# Shaping a minibinder against a cytochrome c domain protein

The starting design is a 65-residue minibinder with three helices, and the model cannot place it on the target with confidence. The target is a cytochrome c domain-containing protein from unclassified Opitutaceae.

Target sequence: MKVSSSLLLASAGLLCLSSVSFADQAQEKAKENWTKMCARCHAADGTGNTKVGKKLNVKDYTSADAQAKMTDDEMLKSVLEGVKDDNGKEKMQPYKEKLTEAEAKDLVALIRSMKK

Starting binder: SEKEELLRAIKEQVKEMVKEEGIDDEEELAEIVIDFIFVFMGEDYKEKAKEEAKRIIKEIIKELN

Predicted starting complex, target first:
């Protein structure tokens, strides 16, 4: 039974596949996170054209003017720390316990891509 | 009790939307209630959200009659 050496050769092939798909995996994960956590309020396209989004007055991320008014750091902080209204009540829940900082940065990049 | 207060606030919000927008489709109403529950109570509440939405919708229909 001579199977040990064959298994070592197979692992080299897995490393190649990992490097080829790295950027695609990050983008797909950002889209999944958007769908699970954000789209119910912000819509899939980022317009905020949902019943909840209109009620909460969320921004239209397809607007170049709206995106120009926000820095990446402000957007990242909003995702991780949440947003409160003028009365101190939560407008958007914080996601720092559900997302890593890298995943939140990937969401910011996804949001930037929604600009028309 | 905090959860119940939040669910009661969601019910009143949706009831107001029904009156203002004339929403009469129960599937649309259920999606709206579930979306509010998800936004304020989180994704982890997903399975309970269906049951809570059914209860909230029944209460809204009863109260608007």
């Amino acid at each position: 039974m001579k199977v040990s050496s064959s298994l070592l050769l197979a692992s080299a092939g897995l490393l190649c596949l990992s490097s080829v798909s790295f950027a695609d995996q990050a983008q797909e994960k950002a889209k999944e996170n958007w769908t699970k956590m954000c789209a119910r309020c912000h819509a899939a396209d980022g317009t905020g054209n949902t019943k909840v989004g209109k009620k909460l007055n969320v921004k239209d991320y397809t607007s170049a003017d709206a995106q120009a008014k926000m820095t990446d750091d402000e957007m990242l902080k909003s995702v991780l720390e949440g947003v409160k209204d003028d009365n101190g009540k939560e407008k958007m829940q914080p996601y720092k316990e559900k997302l890593t900082e890298a995943e939140a940065k990937d969401l910011v990049a996804l949001i930037r891509s929604m600009k028309k | 009790s905090e959860k119940e207060e939040l669910l009661r606030a969601i019910k009143e919000q949706v009831k107001e939307m029904v009156k203002e927008e004339g929403i009469d489709d129960e599937e649309e109403l259920a999606e709206i209630v579930i979306d509010f529950i998800f936004v304020f109570m989180g994704e982890d509440y997903k399975e309970k959200a269906k049951e809570e939405a059914k209860r909230i919708i029944k209460e809204i229909i009863k109260e608007l009659n």

All structures and outcomes here are computed, with binding predicted from a model's scoring of the interface and never measured. Each step makes one or two swaps in the reference, the best design so far, and is compared with it. Residues belong to the binder unless marked as the target's.

## The faces of helices 1 and 2

Step 1. What does I to L at position 32 do? I32 lies in helix 2 and has no dependable contacts in the unplaced starting design.

Result: The swap is predicted to be tolerated, and the reference stays. L32 rests against target K51, but exchanging these similar hydrophobic side chains makes little difference overall.

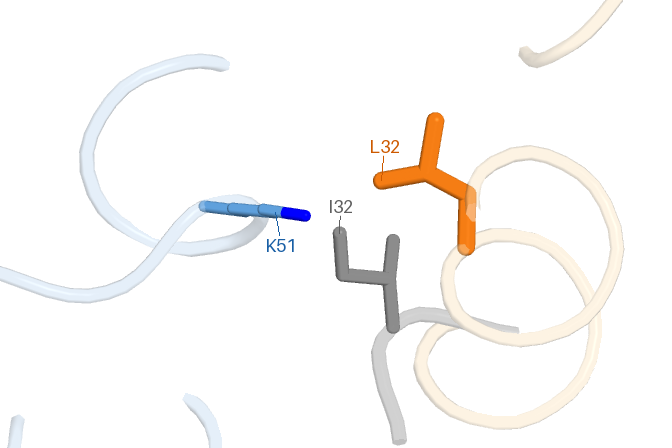
The swap of I to L at position 32 is shown near target K51, with the old side chain gray, the new one orange and target residues blue. In every panel, a dashed line is a polar contact in that particular model; the text goes by what most predictions agree on, which may be fewer bonds.

Step 2. How does the design fare with E to L at position 21 in helix 1 and F to L at position 36 in helix 2? Neither old residue has an established partner.

Result: The pair is expected to hurt and is dropped. The binder's placement remains uncertain, so contacts offer no explanation.

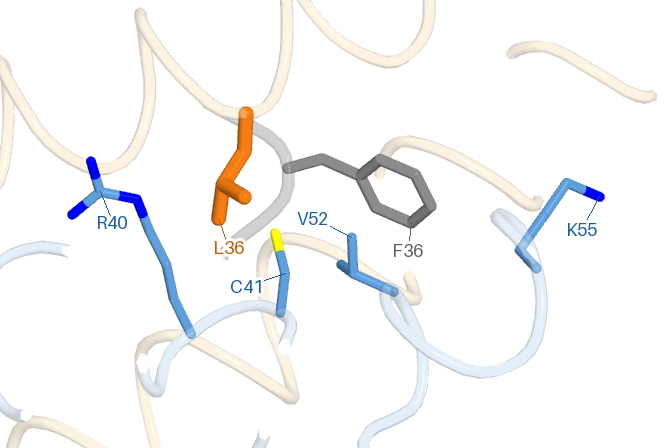
The swap of F to L at position 36 is shown with target R40, C41, V52 and K55.

Step 3. What follows from Q to Y at position 13 in helix 1 and D to E at position 35 in helix 2? Again, the old residues have no reliable contacts.

Result: This design is superior by the score and becomes the reference, now with a defined position on the target. Y13 lies against target K55, L56 and K89, and hydrogen-bonds to target D85 and the backbone of target E90. E35 forms a salt bridge with target R40. Tyrosine offers both a broad ring and a hydroxyl, while glutamate reaches farther than aspartate, so either swap could help anchor the binder.

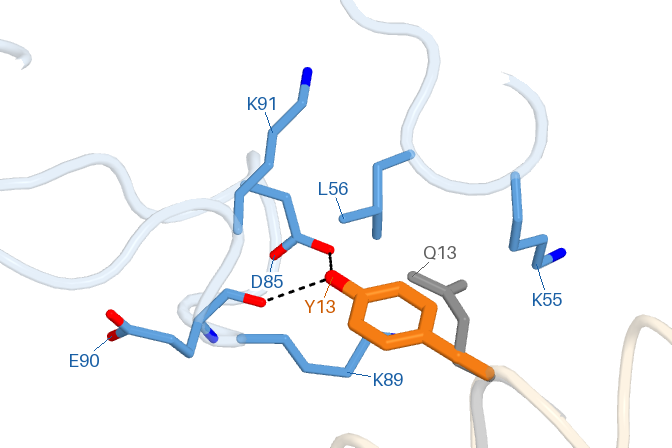
The swap of Q to Y at position 13 is shown with target K55, L56, D85, K89, E90 and K91, the old binder laid onto the new pose.

Step 4. What about M to Y at position 41? In helix 2, M41 only grazes target Q93 and K98.

Result: The swap is predicted to be damaging and is discarded. Y41 merely brushes target Q93, and F40 loses contact with target L56. The bulky ring may disturb its neighbour while adding little itself.

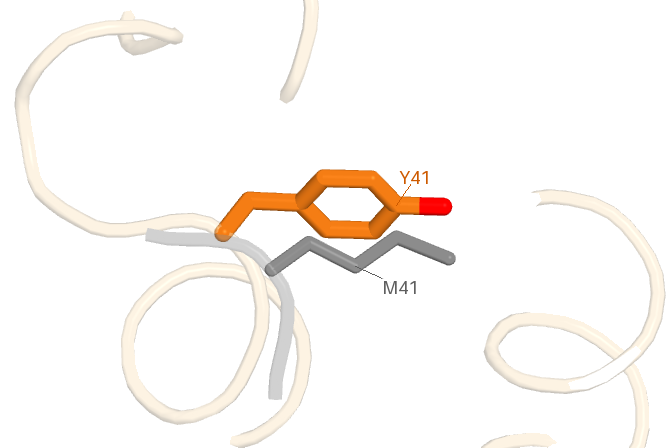
The swap of M to Y at position 41 is shown, with no target residue close enough to draw.

Step 5. How do F to L at position 36 and V to E at position 39, both in helix 2, work together? F36 touches target V52, K55 and L56. V39 sits against target R40, C41 and V52, and its backbone hydrogen-bonds to target Q93.

Result: The design is far inferior by the score, so the reference stands. The model can no longer place the binder reliably. Shrinking one hydrophobic side chain and charging another probably disrupts the nonpolar contact around target V52, though their shares cannot be separated.

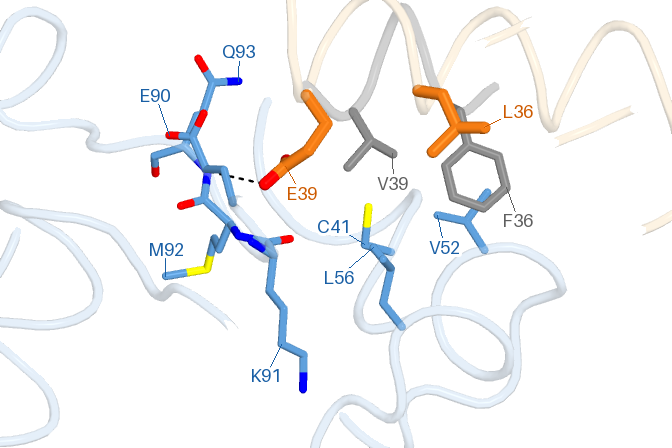
The swaps of V to E at position 39 and F to L at position 36 are shown with target C41, V52, L56, E90, K91, M92 and Q93.

## Around the target's E90 loop

Step 6. What happens with L to R at position 6 in helix 1 and D to E at position 44 in helix 3? L6 leans on target E90, while D44 has no lasting partner on the target.

Result: The pair is predicted to be advantageous and enters the reference. R6 keeps the contact with target E90 and adds a salt bridge to it. E44 pairs with target K98, and E12 gains contact with target K89. Matching opposite charges is the likely benefit, but neither swap is tested alone.

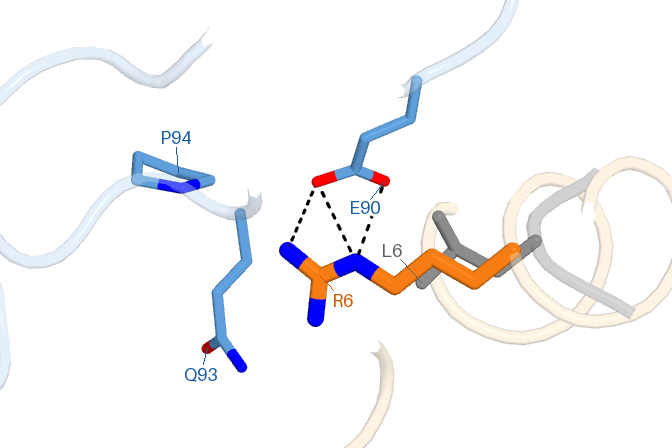
The swap of L to R at position 6 is shown with target E90, Q93 and P94.

Step 7. Does I to V at position 10 matter? I10, in helix 1, makes no consistent contact with the target.

Result: The score is essentially unchanged, and the reference keeps I10. V10 also stays clear of the target, which may explain the indifference. A backbone hydrogen bond appears between F40 and target Q93 without evident benefit.

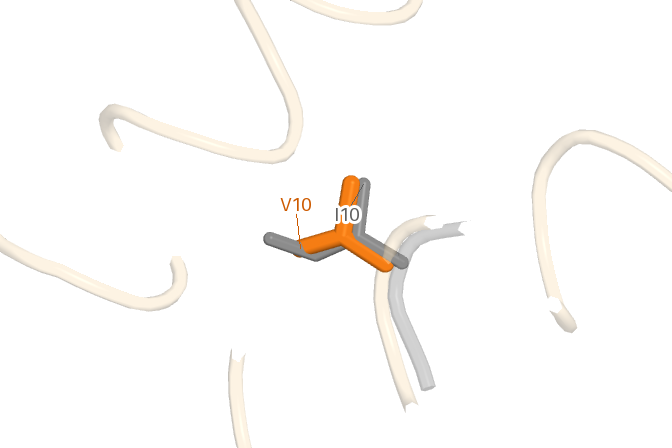
The swap of I to V at position 10 is shown, with no target residue near enough to draw.

Step 8. What is the effect of F to T at position 40? This helix 2 ring lies against target L56, E90 and K91.

Result: The swap is expected to hurt badly and is rejected. The binder loses its defined placement. Threonine is short and partly polar, and probably cannot cover the surface that the ring does.

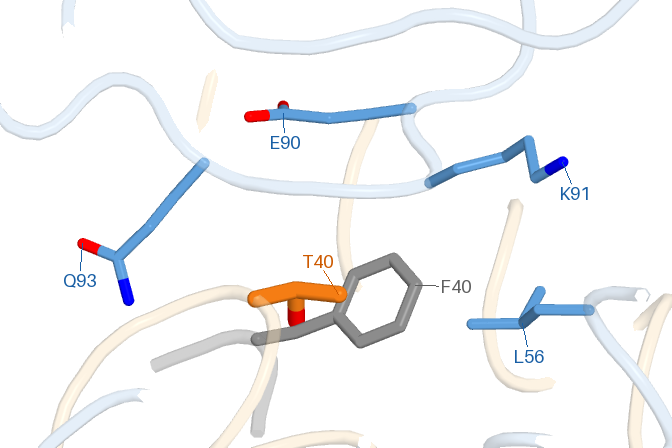
The swap of F to T at position 40 is shown with target L56, E90, K91 and Q93.

Step 9. What comes of R to K at position 6 with E to P at position 43? R6 touches target E90 and forms a salt bridge with it. E43, in helix 3, has no steady partner.

Result: Both swaps together are predicted to be tolerated, and the reference is unchanged. K6 preserves both interactions, suggesting that either positive side chain can serve. P43 stays off the target, and the backbone hydrogen bond from F40 to target Q93 appears again.

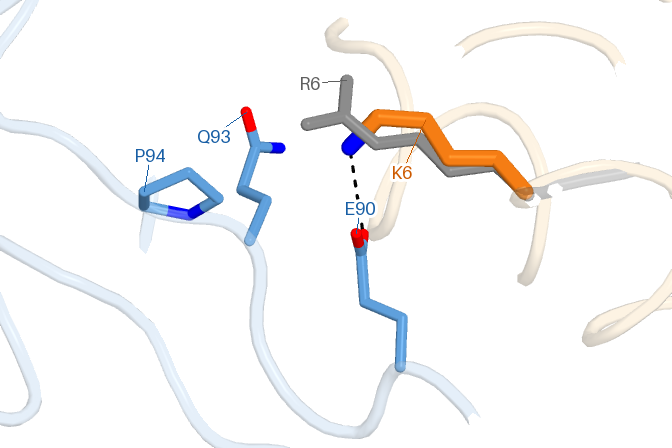
The swap of R to K at position 6 is shown with target E90, Q93 and P94.

## Positions 38 and 40 and the flanking helix

Step 10. How does the design respond to E to A at position 20 and F to R at position 38? E20, in helix 1, forms a salt bridge with target K55. F38, in helix 2, rests on target R40.

Result: The pair is predicted to be severely damaging and is dropped. A20 loses the salt bridge, while R38 still touches target R40 but puts a positive charge beside it. Lost attraction and added repulsion may both contribute.

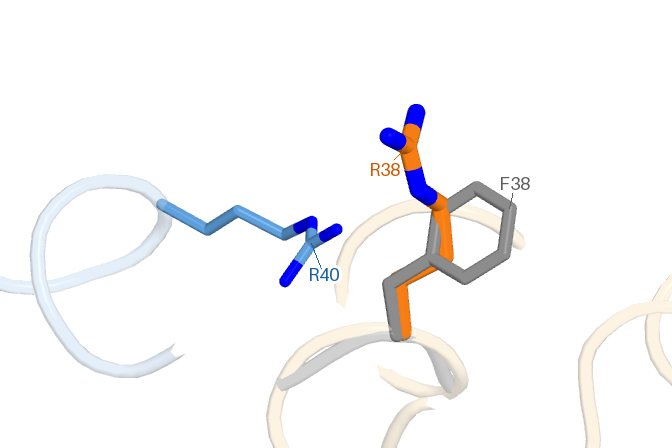
The swap of F to R at position 38 is shown with target R40.

Step 11. What does F to Y at position 40 do? F40 contacts target L56, E90 and K91.

Result: The design is inferior by the score, and F40 stays. Y40 touches target E90, hydrogen-bonds to the backbone of target E90 and K91, and makes a backbone hydrogen bond to target Q93. E43 also meets target R40. However, position 40 loses its packing against target L56 and K91, and the new polar bonds may not repay that loss or the cost of taking a hydroxyl out of water.

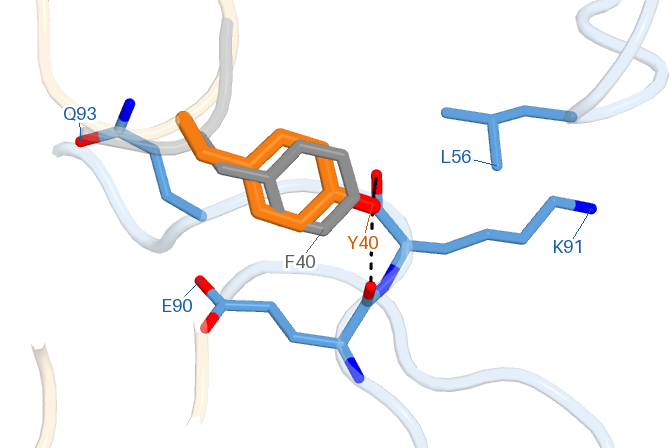
The swap of F to Y at position 40 is shown with target L56, E90, K91 and Q93.

Step 12. What about F to K at position 38 alone? The old ring rests on target R40.

Result: Lysine is expected to hurt and is not kept. K38 retains the contact but brings like charges together, which supports repulsion as part of the explanation for step 10.

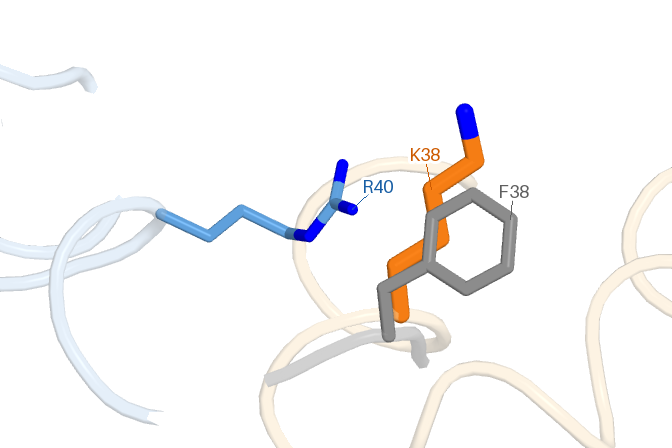
The swap of F to K at position 38 is shown with target R40.

Step 13. How do A to T at position 9 and F to L at position 40 fare? A9, in helix 1, touches target K89, and F40 lies against target L56, E90 and K91.

Result: Together they are expected to help, and both join the reference. T9 still touches target K89, while L40 keeps only target K91. F36 picks up contact with target L56, and E12 lets go of target K89. Leucine may suit position 40 by being nonpolar and larger than threonine, but the gain could equally come from T9.

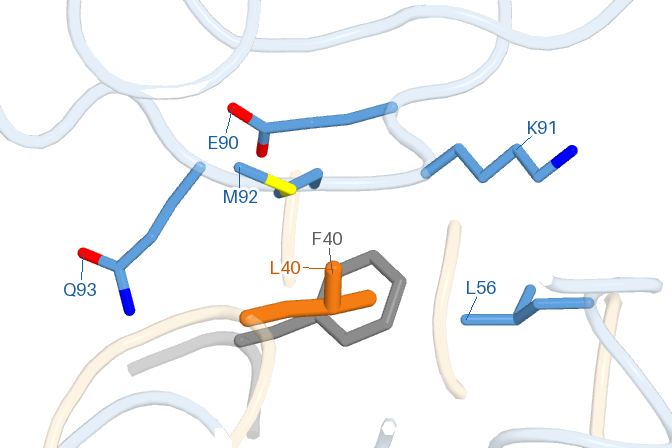
The swap of F to L at position 40 is shown with target L56, E90, K91, M92 and Q93.

Step 14. Does E to L at position 2 make a difference? E2, at the start of helix 1, has no regular contact with the target.

Result: The swap is predicted to be advantageous and is carried forward. L2 also stays away from the target, although L40 gains contact with target E90. The contacts do not clearly explain the improvement.

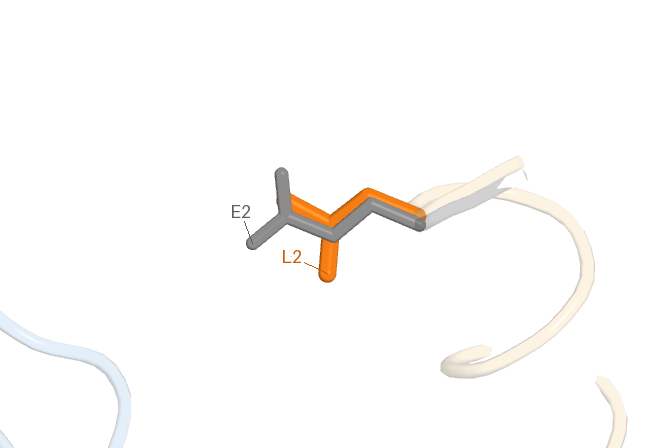
The swap of E to L at position 2 is shown, with no target residue close enough to draw.

Step 15. What follows from F to L at position 38? F38 still lies against target R40.

Result: By the score this design is superior, and it becomes the reference. L38 keeps the contact, E35 now also packs against target R40, and L40 loses target E90. A smaller uncharged side chain may leave more room around the arginine without repelling it.

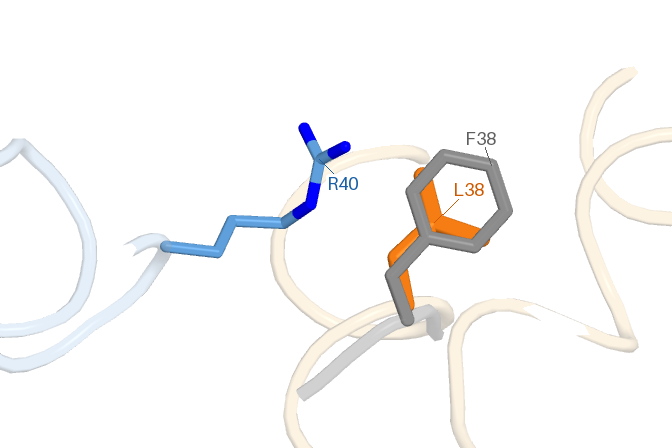
The swap of F to L at position 38 is shown with target R40.

Step 16. What is the effect of F to E at position 36? F36 covers target V52, K55 and L56.

Result: The swap is predicted to be highly damaging, and F36 is retained. No trustworthy placement remains. Although glutamate could in principle pair with target K55, it is probably a poor partner for the hydrophobic target V52 and L56.

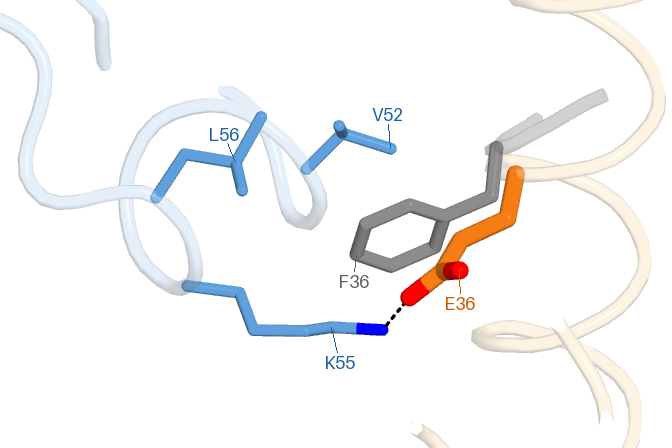
The swap of F to E at position 36 is shown with target V52, K55 and L56.

## The whole interface

The best design comes from step 15. It carries L2, R6, T9, Y13, E35, L38, L40 and E44, is far superior to the start by the score, and has a confidently predicted interface.

Final binder: SLKEERLRTIKEYVKEMVKEEGIDDEEELAEIVIEFILVLMGEEYKEKAKEEAKRIIKEIIKELN

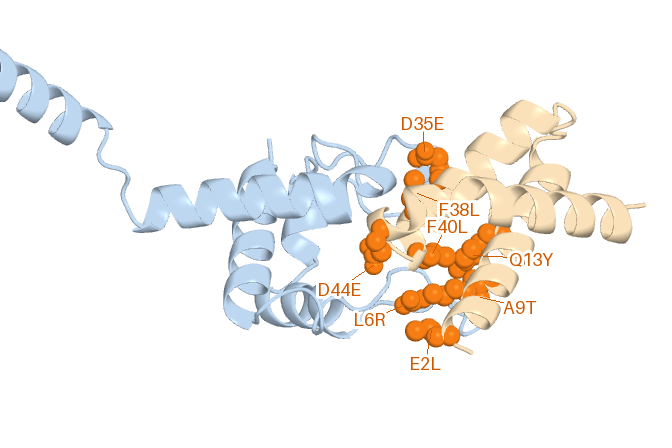
The final complex is shown with the target pale blue, the binder pale orange and the side chains that differ from the start as orange spheres.

The predictions favor a hydrophobic centre, with F36 and V39 covering target V52 and its neighbours. Beside them, Y13 touches target L56 and K89 and hydrogen-bonds to target D85 and E90. I32 meets target K51, M17 meets target K55, and T9 and E12 meet target K89.

Around this centre, the predictions favor complementary charges. E16 and E20 pair with target K55, E16 also with target K89, E35 and E43 with target R40, and E44 with target K98. Position 6 suits arginine or lysine opposite target E90. Most of these pairings are not tested singly, and E43 appears replaceable in the one design that changes it.

Position 38 does best with leucine against target R40. Position 40 appears to prefer leucine or phenylalanine, although L40 is not among the final design's steady contacts. The predictions argue against positive charge at 38, threonine or tyrosine at 40, tyrosine at 41, and acidic side chains in the hydrophobic centre, most clearly at 36.